Scientist: The target is thiamine kinase from Enterobacteriaceae, possibly a single domain of it. Its sequence: MKSELPASPQLSGLLYDLHQQPRFGWRVSLTPLLAQYWQRCDPARRKPRWLRWHQRLRRQGEPRPLRLAPLHMDVHAGNIIHNESGLRLIDWEYAGDGDIALELAAVWITPGERRRLVEAYARRAAIDAQLLWRQVALWRPWVLLLMAGWYEMRWRQSGDRQFITLADETWCQLDNERKG
The starting minibinder, 76 residues long: MRKEVEEFVEFLRKSGLSPEEMTRKTIELLKAVADRISFENAILLVNGAYDVIEAKYGEEKANEFAKKALKHMPAF

In silico complex, binder last:
Amino acid sequence: MKSELPASPQLSGLLYDLHQQPRFGWRVSLTPLLAQYWQRCDPARRKPRWLRWHQRLRRQGEPRPLRLAPLHMDVHAGNIIHNESGLRLIDWEYAGDGDIALELAAVWITPGERRRLVEAYARRAAIDAQLLWRQVALWRPWVLLLMAGWYEMRWRQSGDRQFITLADETWCQLDNERKG
Amino acid sequence: MRKEVEEFVEFLRKSGLSPEEMTRKTIELLKAVADRISFENAILLVNGAYDVIEAKYGEEKANEFAKKALKHMPAF
């Protein structure tokens, strides 16, 4: 059953408890996904800013993990249900081991909600909140570039203009991450 | 249930099964125990099968297994 995205205390607890589980045994790797989406997107949409973001992130490399854990990697309201056991995560298609901060960067929430989530998580995990937030910020451009690539790929597959609109919005968010 | 998981992984390790057959059998087991397996034991099952496939057939085949098996993970 699908439900609303829970408030930050509940969500931080759910994710922290997940991150205490055994590791899957394979790492989430974003670089191959970025390459895959690039190859599948509409060539007419392959603009210089997309290439510059790929080059920038490739040059930086994926951040070193702060703390490795099993990650869900697709946390949004559609993948959380509420049953007699409480809030439950479903649909594990993108799961793998990675930085807890990558998971927090990938949750489908607003920037303000993300800051509150990170603060609540940091308290529960006994991690310095500023340290965790900085790590999340390192992962945000990776997440946004993946989202943009996915929307560009969906535009090519469907011809549905909603995906080009979403892609353009995501590109704007990505450019704002550079300023912020 | 941990013991059932360990026995199944050892069965895969000793078998001559293809990676596709190992994948199918692992998914059959996940489905058969879906109502009584903990998330922790489900990870151990998938991790164990992944390790066997990776050791015998390489990372690409193990990743193909993982994509299919993850569709059958229980809710957390």
Where does the binder sit?

Colleague: On a site built from the target's Leu14, Asp17 and Leu18 on a helix, the loop from Gln21 to Trp26, the strand Leu87 to Leu89, and the loop residues Ile90, Trp92, Glu93 and Ala95. The binder covers it with its third helix, its fourth helix and its C-terminal tail. The structures are models, and every effect on binding we discuss comes from a computed interface score, not from an experiment.

Scientist: Take A55G first. Ala55 is on the binder's third helix and has no steady contact with the target. Is predicted binding better after A55G, or not?

Colleague: Not better; the prediction is essentially unchanged, so the starting design remains the parent. Gly55 doesn't reach the target either. A small change away from the interface probably has little to act on.

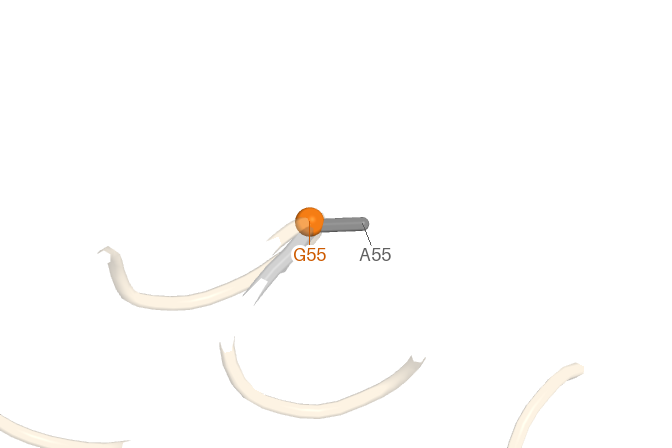
Close-up of A55G, with the old side chain in gray and the new one in orange; target residues would be blue, but none is close enough to be drawn. Dashes in these pictures mark polar contacts in a single prediction; the text counts only contacts that most of the models share.

Scientist: Now the C-terminal residue, Phe76. Its ring packs against the target's Leu14, Asp17, Leu18, Gln21 and Trp92, while its backbone hydrogen-bonds to Arg88 and Leu89. Suppose someone swaps in F76I. Is that an upgrade for predicted binding?

Colleague: No, a large downgrade, and the parent stays. Ile76 keeps the backbone hydrogen bonds and still packs on Leu18, Gln21 and Trp92, and on Leu89 too, but it loses Leu14 and Asp17. Isoleucine is greasy but smaller than phenylalanine and has no aromatic ring, so it likely fills this pocket less well.

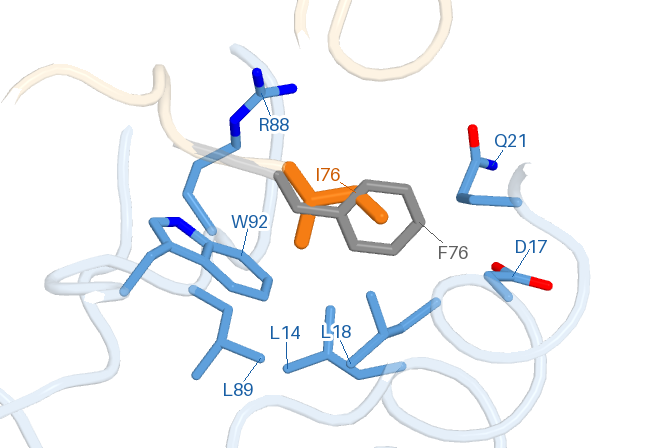
Close-up of F76I with the target's Leu14, Asp17, Leu18, Gln21, Arg88, Leu89 and Trp92.

Scientist: Next door, Ala75 packs on the target's Arg88 and hydrogen-bonds to it through its backbone. True or false: A75G costs the binder some of its predicted binding.

Colleague: False; predicted binding is retained, though not improved, so the parent doesn't change. Gly75 only grazes Arg88, Leu89, Ile90 and Trp92, and the backbone hydrogen bonds to Arg88 from both 75 and Phe76 disappear. The contacts would suggest a loss, so they don't explain this result.

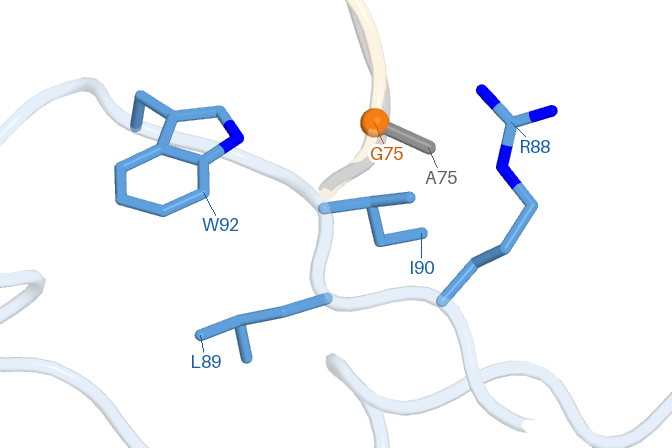
Close-up of A75G with the target's Arg88, Leu89, Ile90 and Trp92.

Scientist: On the fourth helix, Leu70 packs on the target's Phe24, Trp26, Trp92, Glu93 and Ala95. Is predicted binding better after L70W, or not?

Colleague: Not. It's far worse, and the parent is kept. Trp70 packs only on Phe24. Nearby, the binder's Phe39 picks up Phe24, but Leu44 loses Pro22, Val46 loses Trp26 and Asn47 loses its packing on Phe24. Tryptophan is much bulkier than leucine, so it may simply be too large for this spot.

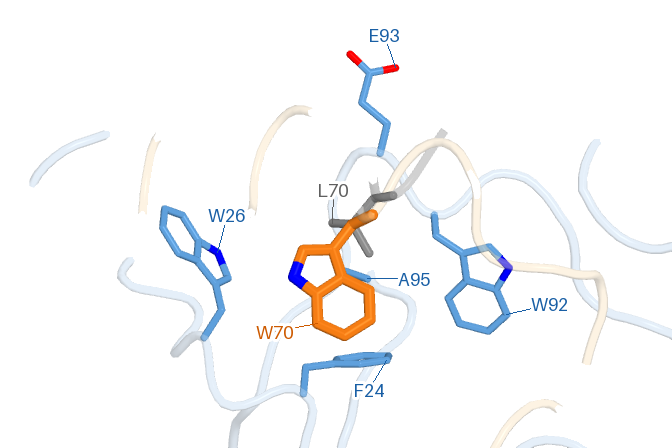
Close-up of L70W with the target's Phe24, Trp26, Trp92, Glu93 and Ala95.

Scientist: Ser38 sits in a loop just before the third helix, with no steady target contact. Suppose someone swaps in S38T. An upgrade for predicted binding?

Colleague: No, more of a wash, and the parent carries on as before. Thr38 makes no steady contact either. Serine and threonine are both small and polar, so a neutral result is unsurprising away from the interface.

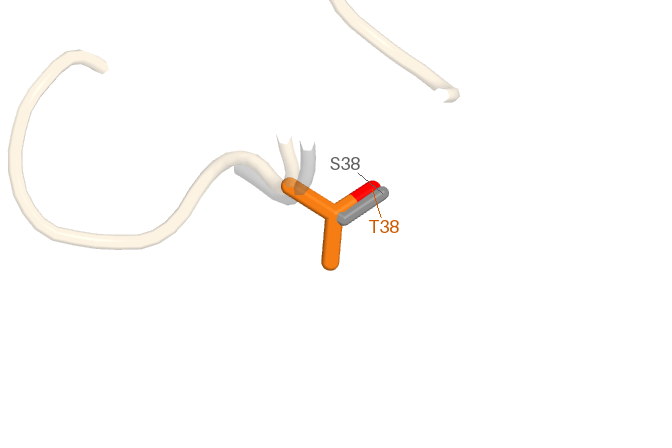
Close-up of S38T, where no target residue is close enough to be drawn.

Scientist: Here is a triple: V46L + M73W + F76N. In the parent, Val46 packs on the target's Trp26, Met73 packs on Trp92, and Phe76 makes the contacts you described. True or false: this variant loses predicted binding.

Colleague: False; predicted binding is about level, and the parent stays. But the binder is modelled in a different pose. Leu46 now packs on the target's Leu51, Trp73 packs on Trp38 and hydrogen-bonds to Gln39, and Asn76 just brushes Gln39. With the binder moved, the result says little about how these side chains would suit the original site, and no single mutation can be given the credit or the blame.

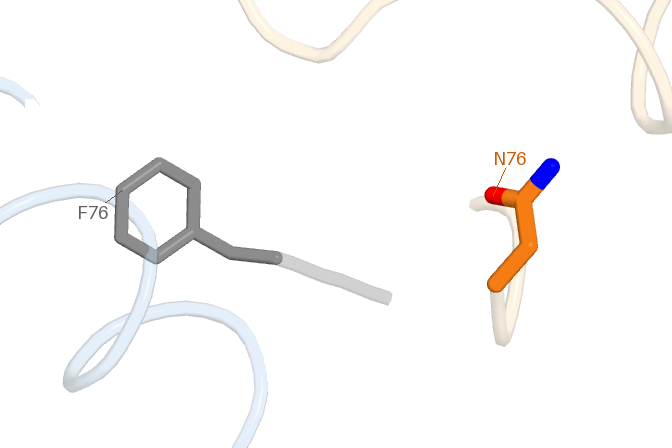
Close-up of F76N, with the old binder laid onto the new pose; no target residue is close enough to be drawn.

Scientist: Another triple, L70D + M73F + F76W. The parent's Leu70 lies among Phe24, Trp26, Trp92, Glu93 and Ala95, Met73 packs on Trp92, and Phe76 fills its pocket. Is predicted binding better, or not?

Colleague: Not. It's much worse, so the parent holds. The model doesn't settle on a trustworthy placement, which leaves no new contacts to read. L70D puts a negative charge into a largely greasy patch that also holds the acidic Glu93, a plausible problem, but the three mutations aren't separated.

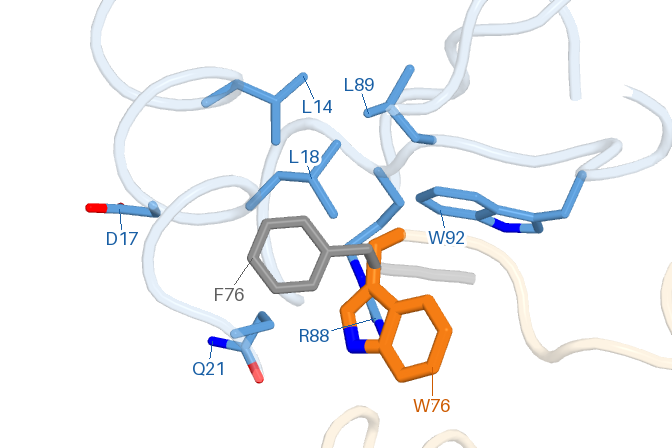
Close-up of F76W, with the variant laid onto the earlier design's pose, beside the target's Leu14, Asp17, Leu18, Gln21, Arg88, Leu89 and Trp92.

Scientist: Then K3E + K71R + F76P. Lys3, on the first helix, has no steady contact, Lys71 on the fourth helix lightly touches the target's Glu93, and Phe76 is in its pocket. Suppose someone swaps in all three. An upgrade for predicted binding?

Colleague: No, a steep downgrade, and the parent is untouched. Again there is no dependable placement, so the new contacts are unknown. Proline lacks the aromatic ring of Phe76, which may matter most, since K71R keeps its charge and Lys3 is away from the target. Still, nothing here isolates F76P.

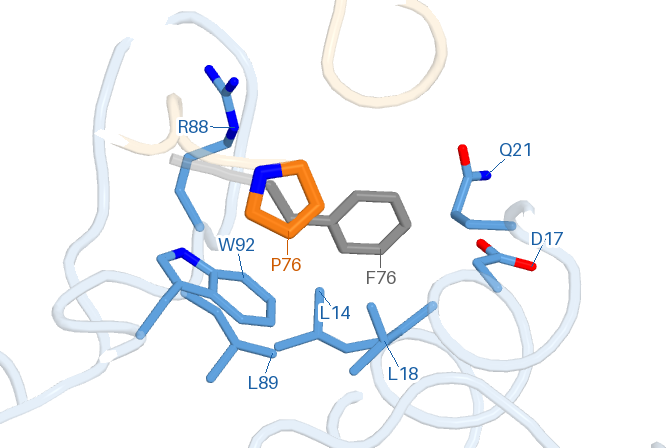
Close-up of F76P, with the variant laid onto the earlier design's pose, beside the target's Leu14, Asp17, Leu18, Gln21, Arg88, Leu89 and Trp92.

Scientist: Ala66, on the fourth helix, packs on the target's Trp26. True or false: A66R costs the binder some of its predicted binding.

Colleague: False; it gains predicted binding, and the A66R variant becomes the new parent. Arg66 packs on the same residue, Trp26, so the list of contacts alone doesn't show why. One likely reason is that arginine's long, positively charged side chain can interact with an aromatic ring in a way alanine cannot.

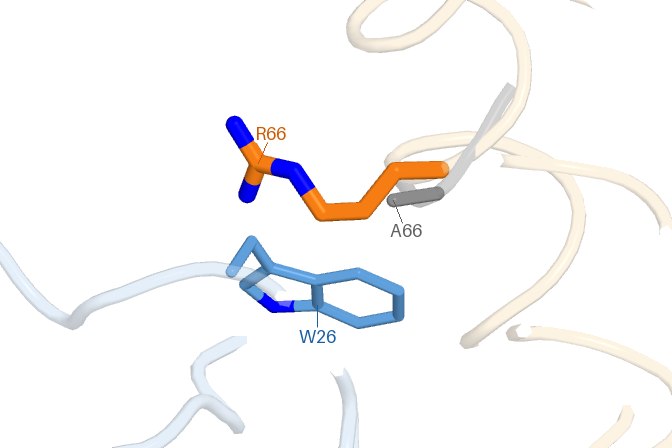
Close-up of A66R with the target's Trp26.

Scientist: On that new parent, consider F39Y + L70W + F76D. Phe39, on the third helix, packs on the target's Leu18, Gln21 and Trp92. Leu70 now packs on Trp26, Trp92 and Glu93, and Phe76 keeps its pocket and also touches Leu89. Is predicted binding better, or not?

Colleague: Not. It's far worse, and the A66R design remains the parent. The placement is unreliable, so there are no contacts to interpret. L70W is already predicted to be harmful alone, and F76D swaps an aromatic ring for a negative charge near the target's Asp17. Either could contribute; F39Y can't be judged from this.

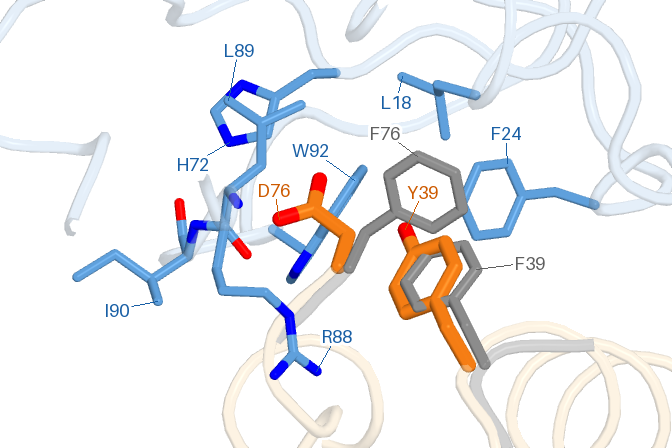
Close-up of F76D and F39Y, with the variant laid onto the earlier design's pose, beside target residues including Leu18, Phe24, Arg88, Leu89 and Trp92.

Scientist: Glu40 on the third helix packs on the target's Pro22. Suppose someone swaps in E40K. An upgrade for predicted binding?

Colleague: No, it comes out even, and the parent stays. Lys40 packs on Pro22 just as Glu40 does. Proline's side chain is uncharged, so reversing the charge opposite it probably matters little.

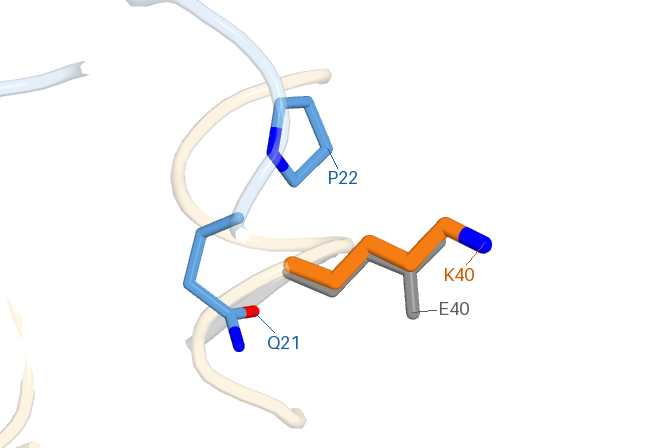
Close-up of E40K with the target's Gln21 and Pro22.

Scientist: Next, F39Y + Y50F + L70I. Phe39 packs on Leu18, Gln21 and Trp92, Tyr50 on Trp26, and Leu70 on Trp26, Trp92 and Glu93. True or false: this variant loses predicted binding.

Colleague: True, and the loss is large; the parent stands. Yet Tyr39 and Phe50 keep their predecessors' contacts, and Ile70 holds Trp26 and Trp92, gaining Phe24 while losing Glu93. Those contacts don't account for so big a drop, and the variant doesn't show which mutation is responsible.

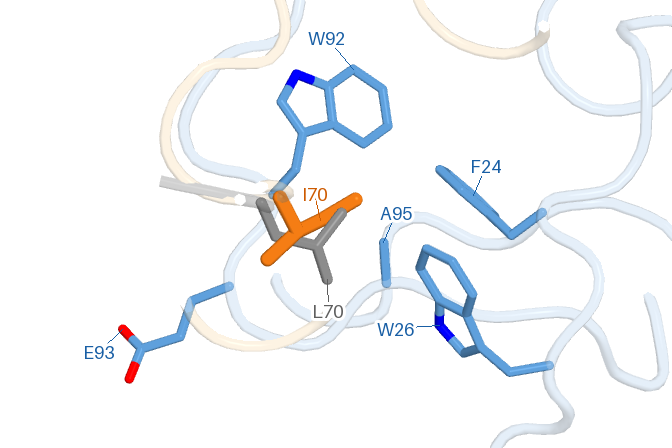
Close-up of L70I with the target's Phe24, Trp26, Trp92, Glu93 and Ala95.

Scientist: Back to position 66, where the parent's Arg66 packs on Trp26. Is predicted binding better after R66F, or not?

Colleague: Not. It's far worse, and Arg66 is kept. The model no longer places the binder reliably. Losing the positive charge can't be the whole story, because the starting design has an uncharged alanine here and is still placed. A large, greasy side chain may suit this position poorly.

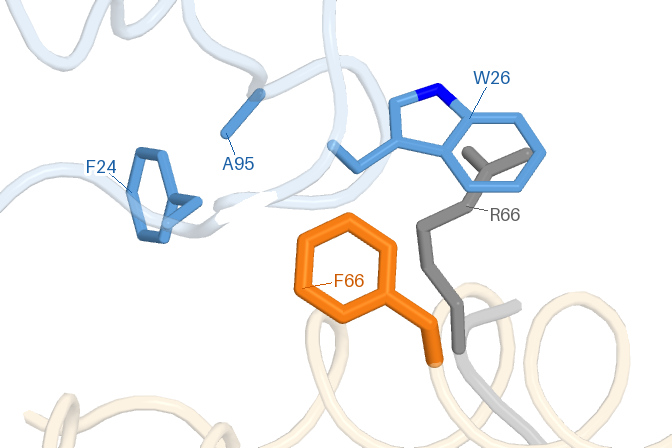
Close-up of R66F with the target's Phe24, Trp26 and Ala95.

Scientist: And A75P? Ala75 packs on Arg88 and hydrogen-bonds to it through its backbone. Suppose someone swaps it in. An upgrade for predicted binding?

Colleague: No, neither up nor down, so the parent is unchanged. Pro75 packs on Arg88 and Ile90 but loses the backbone hydrogen bond. The extra greasy contact may offset that loss.

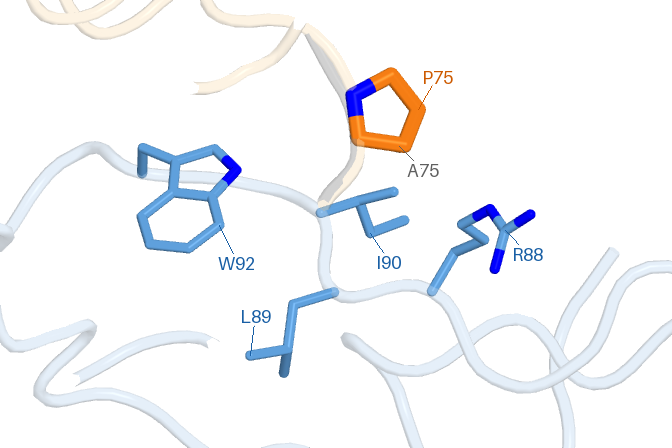
Close-up of A75P with the target's Arg88, Leu89, Ile90 and Trp92.

Scientist: Consider R13K + N47R + D51Q. Asn47, on the third helix, packs on the target's Phe24 and its side chain hydrogen-bonds to that residue's backbone. Arg13 and Asp51 make no steady contact. True or false: this variant loses predicted binding.

Colleague: False; it gains predicted binding and replaces the parent. Arg47 packs on Phe24 and Gly25, and its side chain hydrogen-bonds to the backbone of Arg23. Lys13 and Gln51 still make no steady contact. Arginine's longer, polar side chain may reach more of the loop, but the three mutations come together, so N47R can't claim the gain outright.

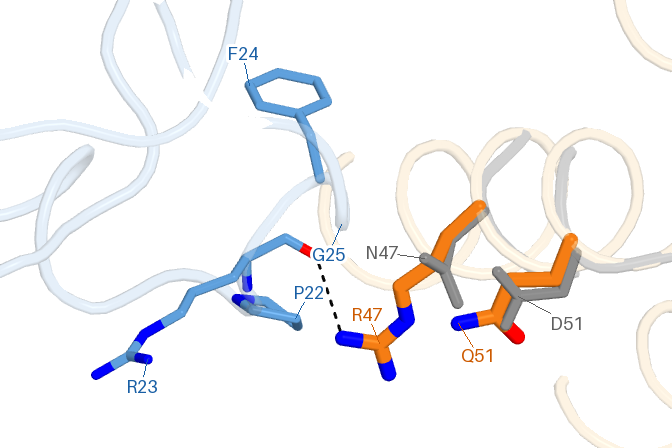
Close-up of N47R and D51Q with the target's Pro22, Arg23, Phe24 and Gly25.

Scientist: Which design is best overall, then?

Colleague: That last variant. It carries A66R + R13K + N47R + D51Q relative to the start, and is predicted to bind far better than the starting design. Its sequence: MRKEVEEFVEFLKKSGLSPEEMTRKTIELLKAVADRISFENAILLVRGAYQVIEAKYGEEKANEFRKKALKHMPAF

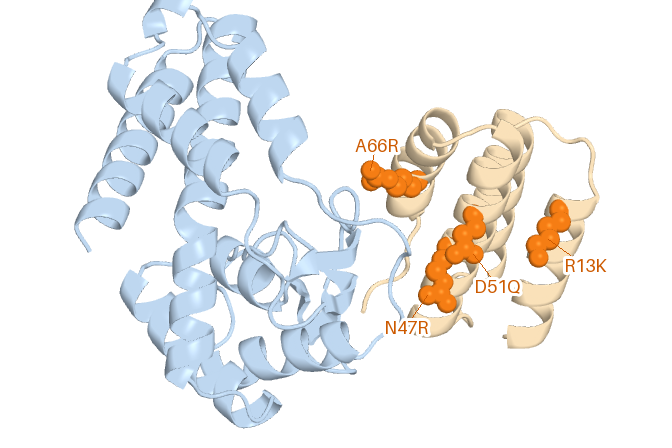
The whole final complex, with the target in pale blue, the binder in pale orange, and the side chains that differ from the start as orange spheres.

Scientist: So what does this target want from a binder?

Colleague: The predictions favor a large aromatic side chain at the C-terminus. Phe76 fills the pocket around Leu14, Leu18 and Trp92, and isoleucine alone is much worse there. Asparagine, tryptophan, proline and aspartate appear only in combinations, so their separate effects stay open.

At 70, they favor a mid-sized greasy residue, leucine, against Phe24, Trp26 and Glu93. Tryptophan alone is strongly disfavored; aspartate and isoleucine occur only in losing combinations. Phe39 is worth keeping against Leu18, Gln21 and Trp92, since tyrosine is untested by itself.

Over Trp26, position 66 favors a long, positively charged arginine over alanine, and phenylalanine is best avoided. At 47, a long polar side chain that can reach the backbone of the Arg23 to Gly25 loop looks promising, though unproven alone.

Other positions are forgiving: 75 accepts alanine, glycine or proline, and 40 accepts either charge beside Pro22. Changes at 38 and 55, away from the target, make little predicted difference.